Client: What chemical problem does this site pose?

Consultant: The target, a bacterial RNase H type-1 domain-containing protein, offers a surface made largely of loops, mixing charged and polar groups with exposed backbone and nonpolar patches. A binder has to replace the water it displaces with suitable partners.

Client: Here is the target: MPPPKPVPPHHCSIHIDGSALPNPGPMSLGVLLQLPDGSRHTLSQNLHRSGCNNEAELRALMAALKLARDLGARSLTVRTDSQVLLEQLGPPTAKPARPIARLATLFEAARAQMQGFDELVLQWVPRHRNTEADALARMAHSAAALQP

And the starting 93-residue minibinder: QEELYSNYEEFFEDEDGLKIEAELYYNEKGEIVQMFFFVPPGSKMKEPKDWIKFFKKILKEKGIKPLKNGKITAELVDIDPETVARVTVEKVQ

A model of the two together, with the target as the first chain:
Amino acid sequence: MPPPKPVPPHHCSIHIDGSALPNPGPMSLGVLLQLPDGSRHTLSQNLHRSGCNNEAELRALMAALKLARDLGARSLTVRTDSQVLLEQLGPPTAKPARPIARLATLFEAARAQMQGFDELVLQWVPRHRNTEADALARMAHSAAALQP
Amino acid sequence: QEELYSNYEEFFEDEDGLKIEAELYYNEKGEIVQMFFFVPPGSKMKEPKDWIKFFKKILKEKGIKPLKNGKITAELVDIDPETVARVTVEKVQ
Repeated sequence: MPPPKPVPPHHCSIHIDGSALPNPGPMSLGVLLQLPDGSRHTLSQNLHRSGCNNEAELRALMAALKLARDLGARSLTVRTDSQVLLEQLGPPTAKPARPIARLATLFEAARAQMQGFDELVLQWVPRHRNTEADALARMAHSAAALQP
Repeated sequence: QEELYSNYEEFFEDEDGLKIEAELYYNEKGEIVQMFFFVPPGSKMKEPKDWIKFFKKILKEKGIKPLKNGKITAELVDIDPETVARVTVEKVQ
């Protein structure tokens, strides 16, 4: 039988993607969460809501944070190809981003979720380094399109 | 197929001073390929042609370059409770 693995209390590597297809239109998300022990957890979800890509990206982050919390993670690196998420939620820069009024309630909820972790790094990656999360979101769009 | 690699949020004002939130989508060359305007209550811009005109005005005022030689189209899309004016610049076949 395999030896028991220690619970990795501190670090998850997470990739997220959210999109509306068409944009604007129905939103879906993809999440890949990798625990330090090498185990993988994924989400591929249709949100049953219409919106734009930025809302879908934010909801993907929120879903990923919930998954991470449910798994007991306390330290996270979350990777996104969304510049808007980085600008709104990432470390302060010399030129602070303007708040997005139409999404303000969702951003406040996301910030509250982020506060629940000991460490959280939000990191931008180019699209070609986010292909699995993108595929998960596309799978959710495709599954929704096939249902009567 | 051109990829939308960046999207950004901006505020613009119409001629009546109403704030219009927008999402801007660029290609790899930094050219605008789409702009979504979130239509505020009370906007006098009611038809797609109004939004094409506004889009062209914004491009000129801000020095934003659209996809070269692209056809500009617009569509009003309802995503309850909002209406989005989706302006697209596409290559002509």

Consultant: All structures and binding effects here come from computation, not measurement. Each trial changes the binder and is compared with the current lead, the best design so far.

Client: Would Asn7 to His with Glu23 to Ser make the binder better?

Consultant: Probably not; it looks far worse, with no reliable bound pose. Asn7 only grazes the target, but Glu23 lies against target Cys52, hydrogen-bonds to Asn54 and forms a salt bridge with Arg102. Short, neutral serine is the likelier culprit, though the changes come together.

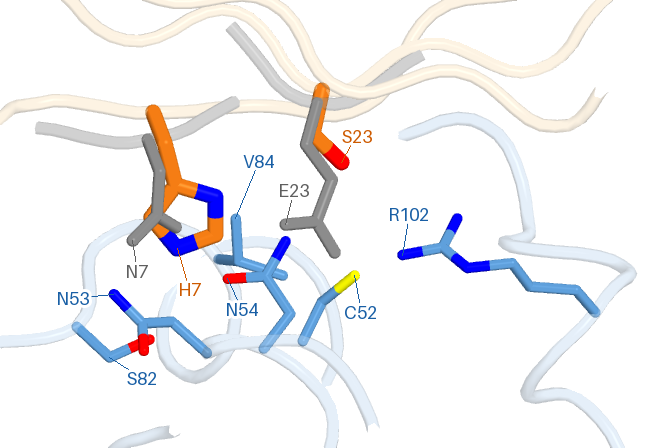
Asn7 to His and Glu23 to Ser overlaid near target Cys52, Asn54 and Arg102, with old side chains gray, new ones orange and target residues blue. Here and below, any dashes link polar atoms that lie close in one sampled model; the text counts only contacts that most of the models share.

Client: Tell me plainly whether Phe11 to Trp with Glu21 to Asp helps or harms.

Consultant: Neither, really, in the prediction, so the lead stays. Either ring rests against target Arg98. The shorter aspartate gives up Glu21's salt bridge and backbone hydrogen bond to target Arg102, so the contacts don't explain the tie.

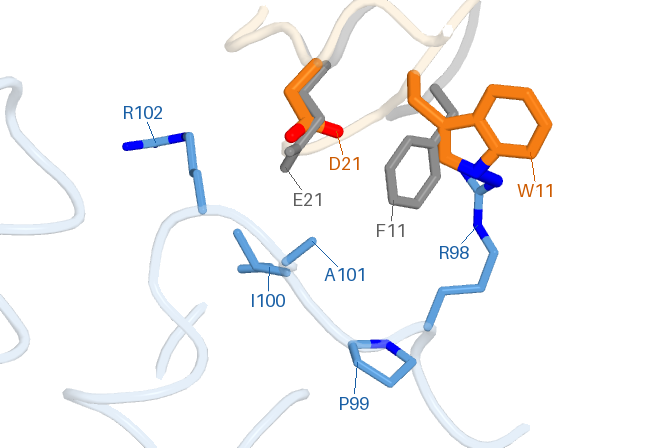
Phe11 to Trp and Glu21 to Asp beside target Arg98 through Arg102.

Client: Does Phe38 to Asn bind more tightly or more loosely?

Consultant: Far more loosely, the model predicts. Phe38 sits against target Cys52 and Arg102, and no convincing complex emerges without it. A small amide probably cannot replace that broad ring.

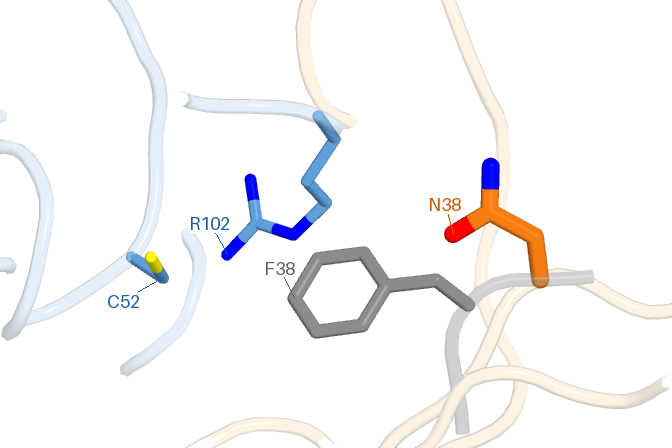
Phe38 to Asn beside target Cys52 and Arg102.

Client: Is Phe36 to Asn worth pursuing?

Consultant: Yes, it is predicted to bind better and becomes the current lead. The ring covers target Asn23, Pro24 and Cys52; asparagine keeps the Cys52 contact and hydrogen-bonds to Asn23. Binder Gln34 also gains a bond to that asparagine's backbone. Polar partners seem to suit this spot, even though a salt bridge and a hydrogen bond disappear elsewhere.

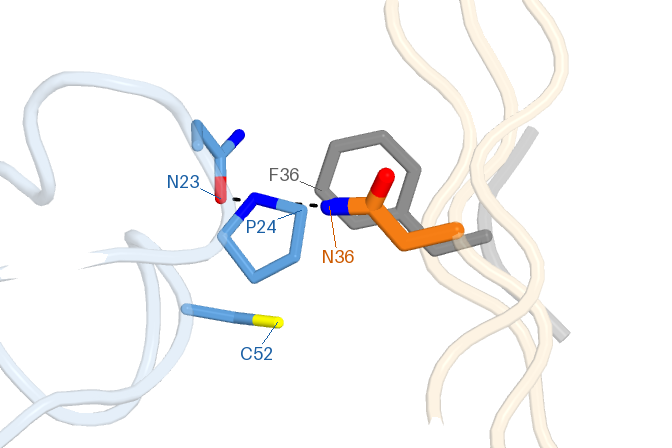
Phe36 to Asn beside target Asn23, Pro24 and Cys52.

Client: What's the effect of Glu21 to Asp with Gln34 to Arg?

Consultant: Negative, and strongly so in the prediction. Aspartate loses the hold on target Ala101 and Arg102, while arginine loses the bond to target Asn23's backbone. The earlier tie involving Asp21 points toward Arg34, without isolating it.

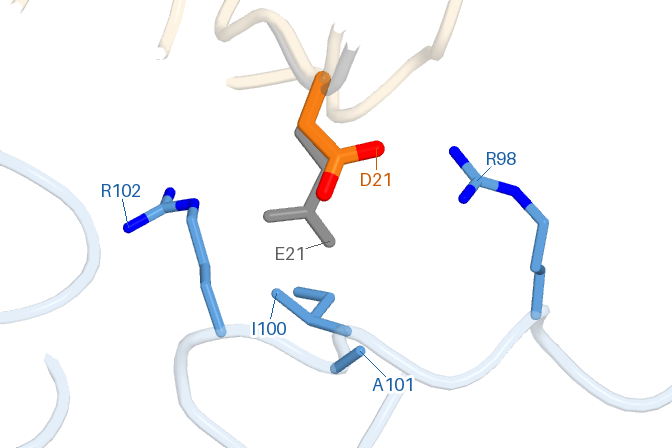
Glu21 to Asp near target Arg98, Ala101 and Arg102.

Client: Choose a label for Glu23 to Leu: beneficial, detrimental or neutral.

Consultant: Detrimental, by a large computed margin, with no dependable pose. Leucine offers bulk but cannot reproduce glutamate's hydrogen bond to target Asn54 or salt bridge with Arg102, suggesting that packing alone is insufficient.

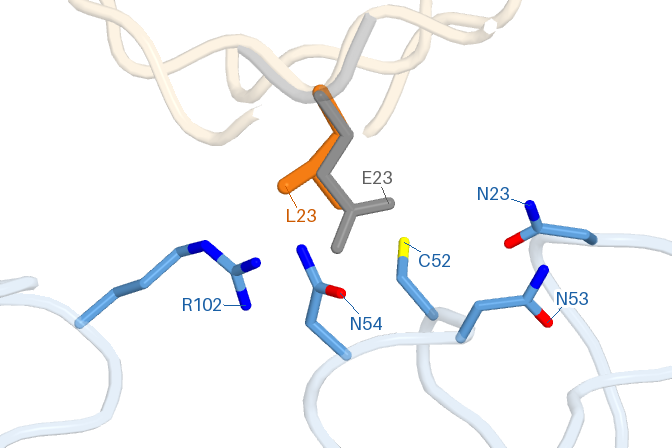
Glu23 to Leu overlaid near target Cys52, Asn54 and Arg102.

Client: Would Leu4 to Val with Tyr8 to Ser improve the binder?

Consultant: Probably, yes, and both carry forward. Position 4 skims target Arg127 either way, and serine drops tyrosine's faint contact with target Val84 and Glu87. Binder Glu21 gains contacts with target Ala101 and Arg102, so the benefit may be indirect. Neither change can take the credit alone.

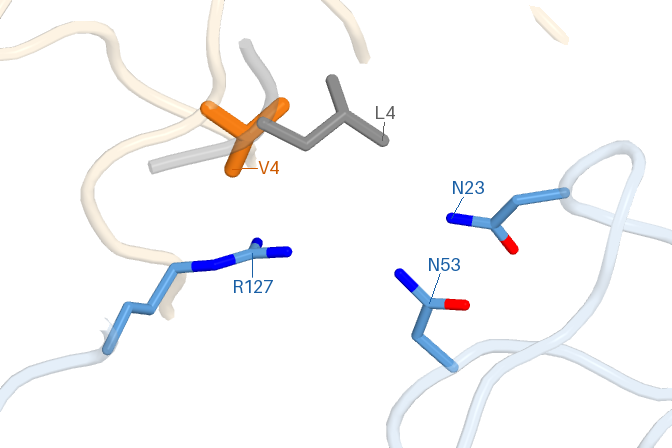
Leu4 to Val near target Asn23, Asn53 and Arg127.

Client: Does changing the binder's Val84 to Leu help or harm?

Consultant: It harms predicted binding greatly. Both side chains touch target Pro24, but binder Glu21 loses its backbone bonds to target Ala101 and Arg102. The extra bulk may shift how the binder sits.

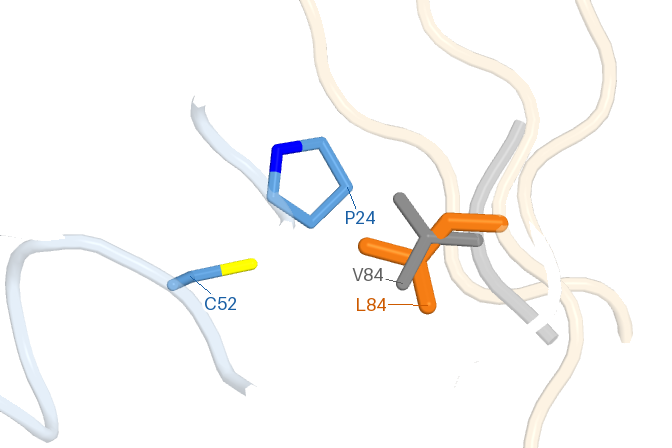
Binder Val84 to Leu beside target Pro24 and Cys52.

Client: Is binding tighter or looser with Glu23 to Gln?

Consultant: Much looser, by prediction, and the binder finds no clear placement. Glutamine keeps the size and can still hydrogen-bond, but lacks the charge. That implicates the salt bridge with target Arg102.

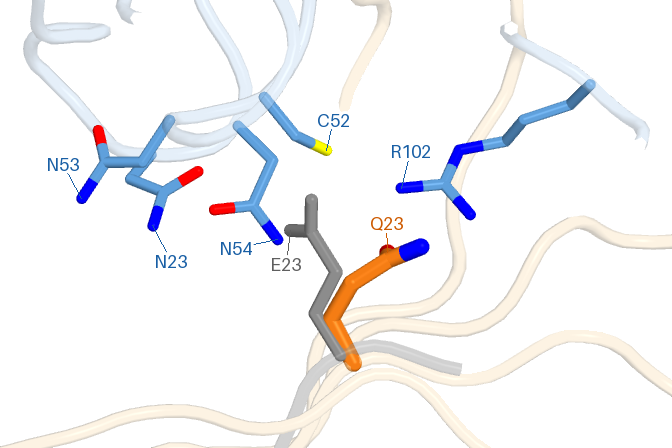
Glu23 to Gln overlaid near target Cys52, Asn54 and Arg102.

Client: Is Glu10 to Arg worth pursuing?

Consultant: No, it is expected to bind worse. Glutamate brushes target Arg98, whereas arginine makes no lasting contact, and binder Glu21 stops packing against target Ala101. Repulsion between the arginines is a plausible cause.

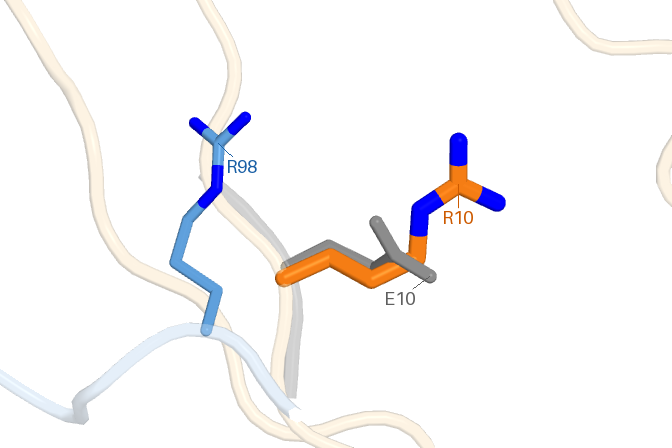
Glu10 to Arg near target Arg98.

Client: What's the effect of Ile79 to Phe?

Consultant: Negative, as modelled. Both residues lie against target Pro24, Ser50 and Gly51, so the contacts leave this unexplained. Perhaps the rigid ring fits less well.

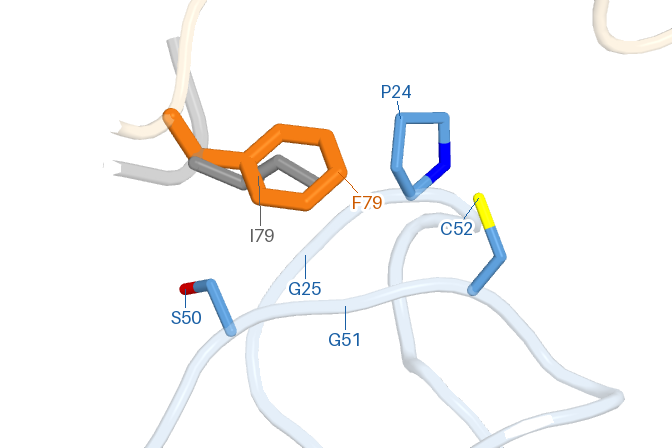
Ile79 to Phe beside target Pro24, Ser50 and Gly51.

Client: Is Gln34 to Ser beneficial, detrimental or neutral?

Consultant: Severely detrimental in the prediction, leaving no trustworthy pose. Glutamine hydrogen-bonds to target Asn23's backbone, and serine is probably too short to reach. Arginine also misses that bond, suggesting that geometry matters along with length.

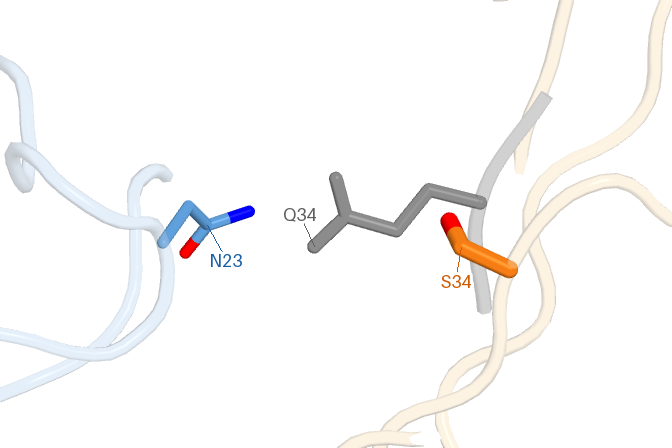
Gln34 to Ser beside target Asn23.

Client: Would Glu10 to Gly make the binder better?

Consultant: Probably, yes; this becomes the current lead. Glycine gives up the faint contact with target Arg98, but binder Phe11 now also reaches target Pro99 and Ile100, and binder Asn7 bonds to target Gln83's backbone. Glycine's flexibility may let the strand settle, without the positive charge arginine brings.

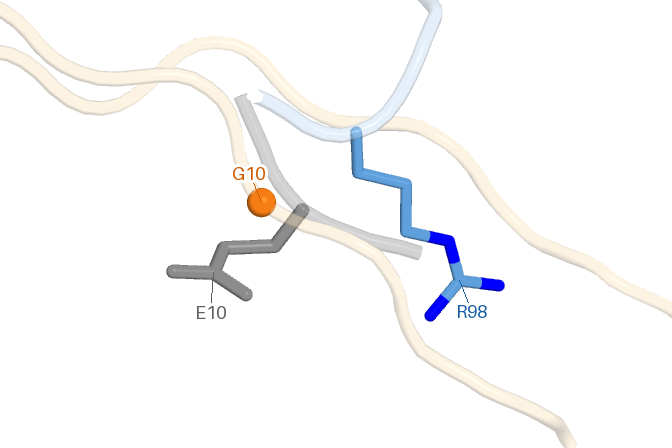
Glu10 to Gly near target Arg98.

Client: Plainly, does Phe11 to Glu with Glu23 to Ser help or harm?

Consultant: It harms predicted binding badly, and no credible complex forms. The pair removes both the ring covering target Arg98, Pro99 and Ile100 and the carboxylate linking target Asn54 and Arg102. Losing Glu23 could suffice, so Phe11's share is unknown.

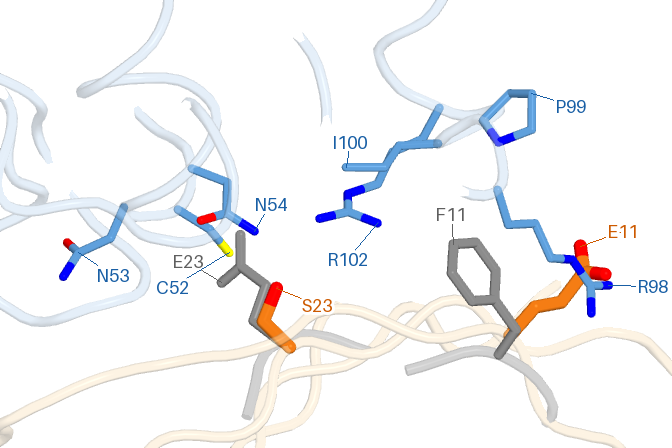
Phe11 to Glu and Glu23 to Ser overlaid near target Asn54, Arg98, Ile100 and Arg102.

Client: Does binder Val84 to Met tighten or loosen binding?

Consultant: It loosens it, the model suggests. Methionine touches target Pro24 and Cys52 just as valine does, so the contacts give no reason. Taken with leucine, it hints that space is limited.

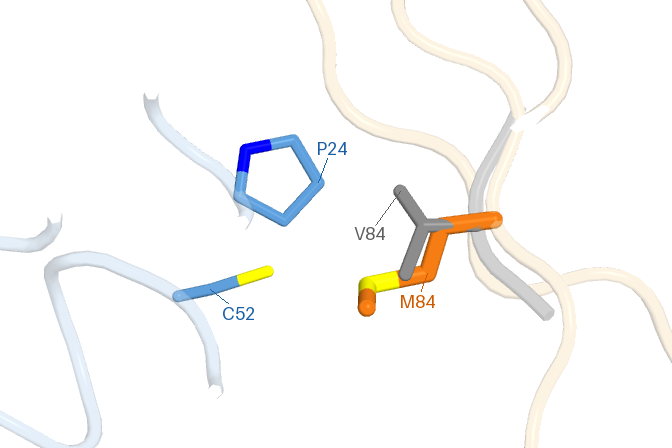
Binder Val84 to Met beside target Pro24 and Cys52.

Client: Which design comes out best overall?

Consultant: The one carrying Leu4 to Val, Tyr8 to Ser, Glu10 to Gly and Phe36 to Asn. It ranks far above the start, with a confidently predicted interface: QEEVYSNSEGFFEDEDGLKIEAELYYNEKGEIVQMNFFVPPGSKMKEPKDWIKFFKKILKEKGIKPLKNGKITAELVDIDPETVARVTVEKVQ

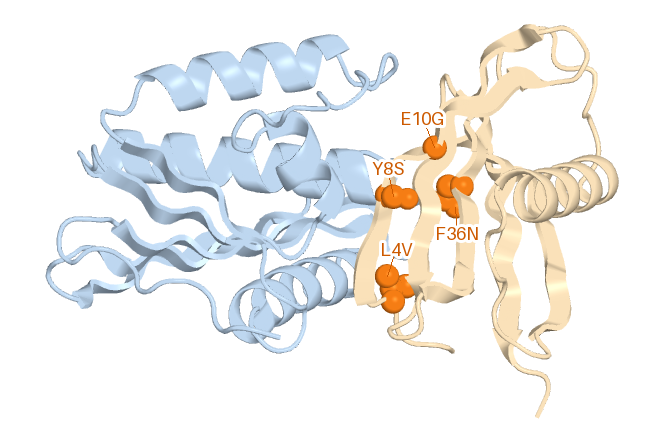
The final complex, with the target pale blue, the binder pale orange and side chains differing from the start as orange spheres.

Client: So what does this target want from a binder?

Consultant: The predictions favor binder glutamates at 9, 21 and 23 around target Arg102, with the strongest evidence for Glu23, which also bonds to target Asn54. They favor binder amides, Gln34 and Asn36, facing target Asn23, and aromatic Phe38 against target Cys52 and Arg102. Beta-branched Ile79 and Val84 on the binder suit target Pro24, while binder Gly10 appears to help its neighbour Phe11 cover target Arg98 through Ile100.

On the binder, they argue against removing the charge at 23, putting serine at 34 or a small polar residue at 38, placing arginine at 10, and enlarging 79 or 84.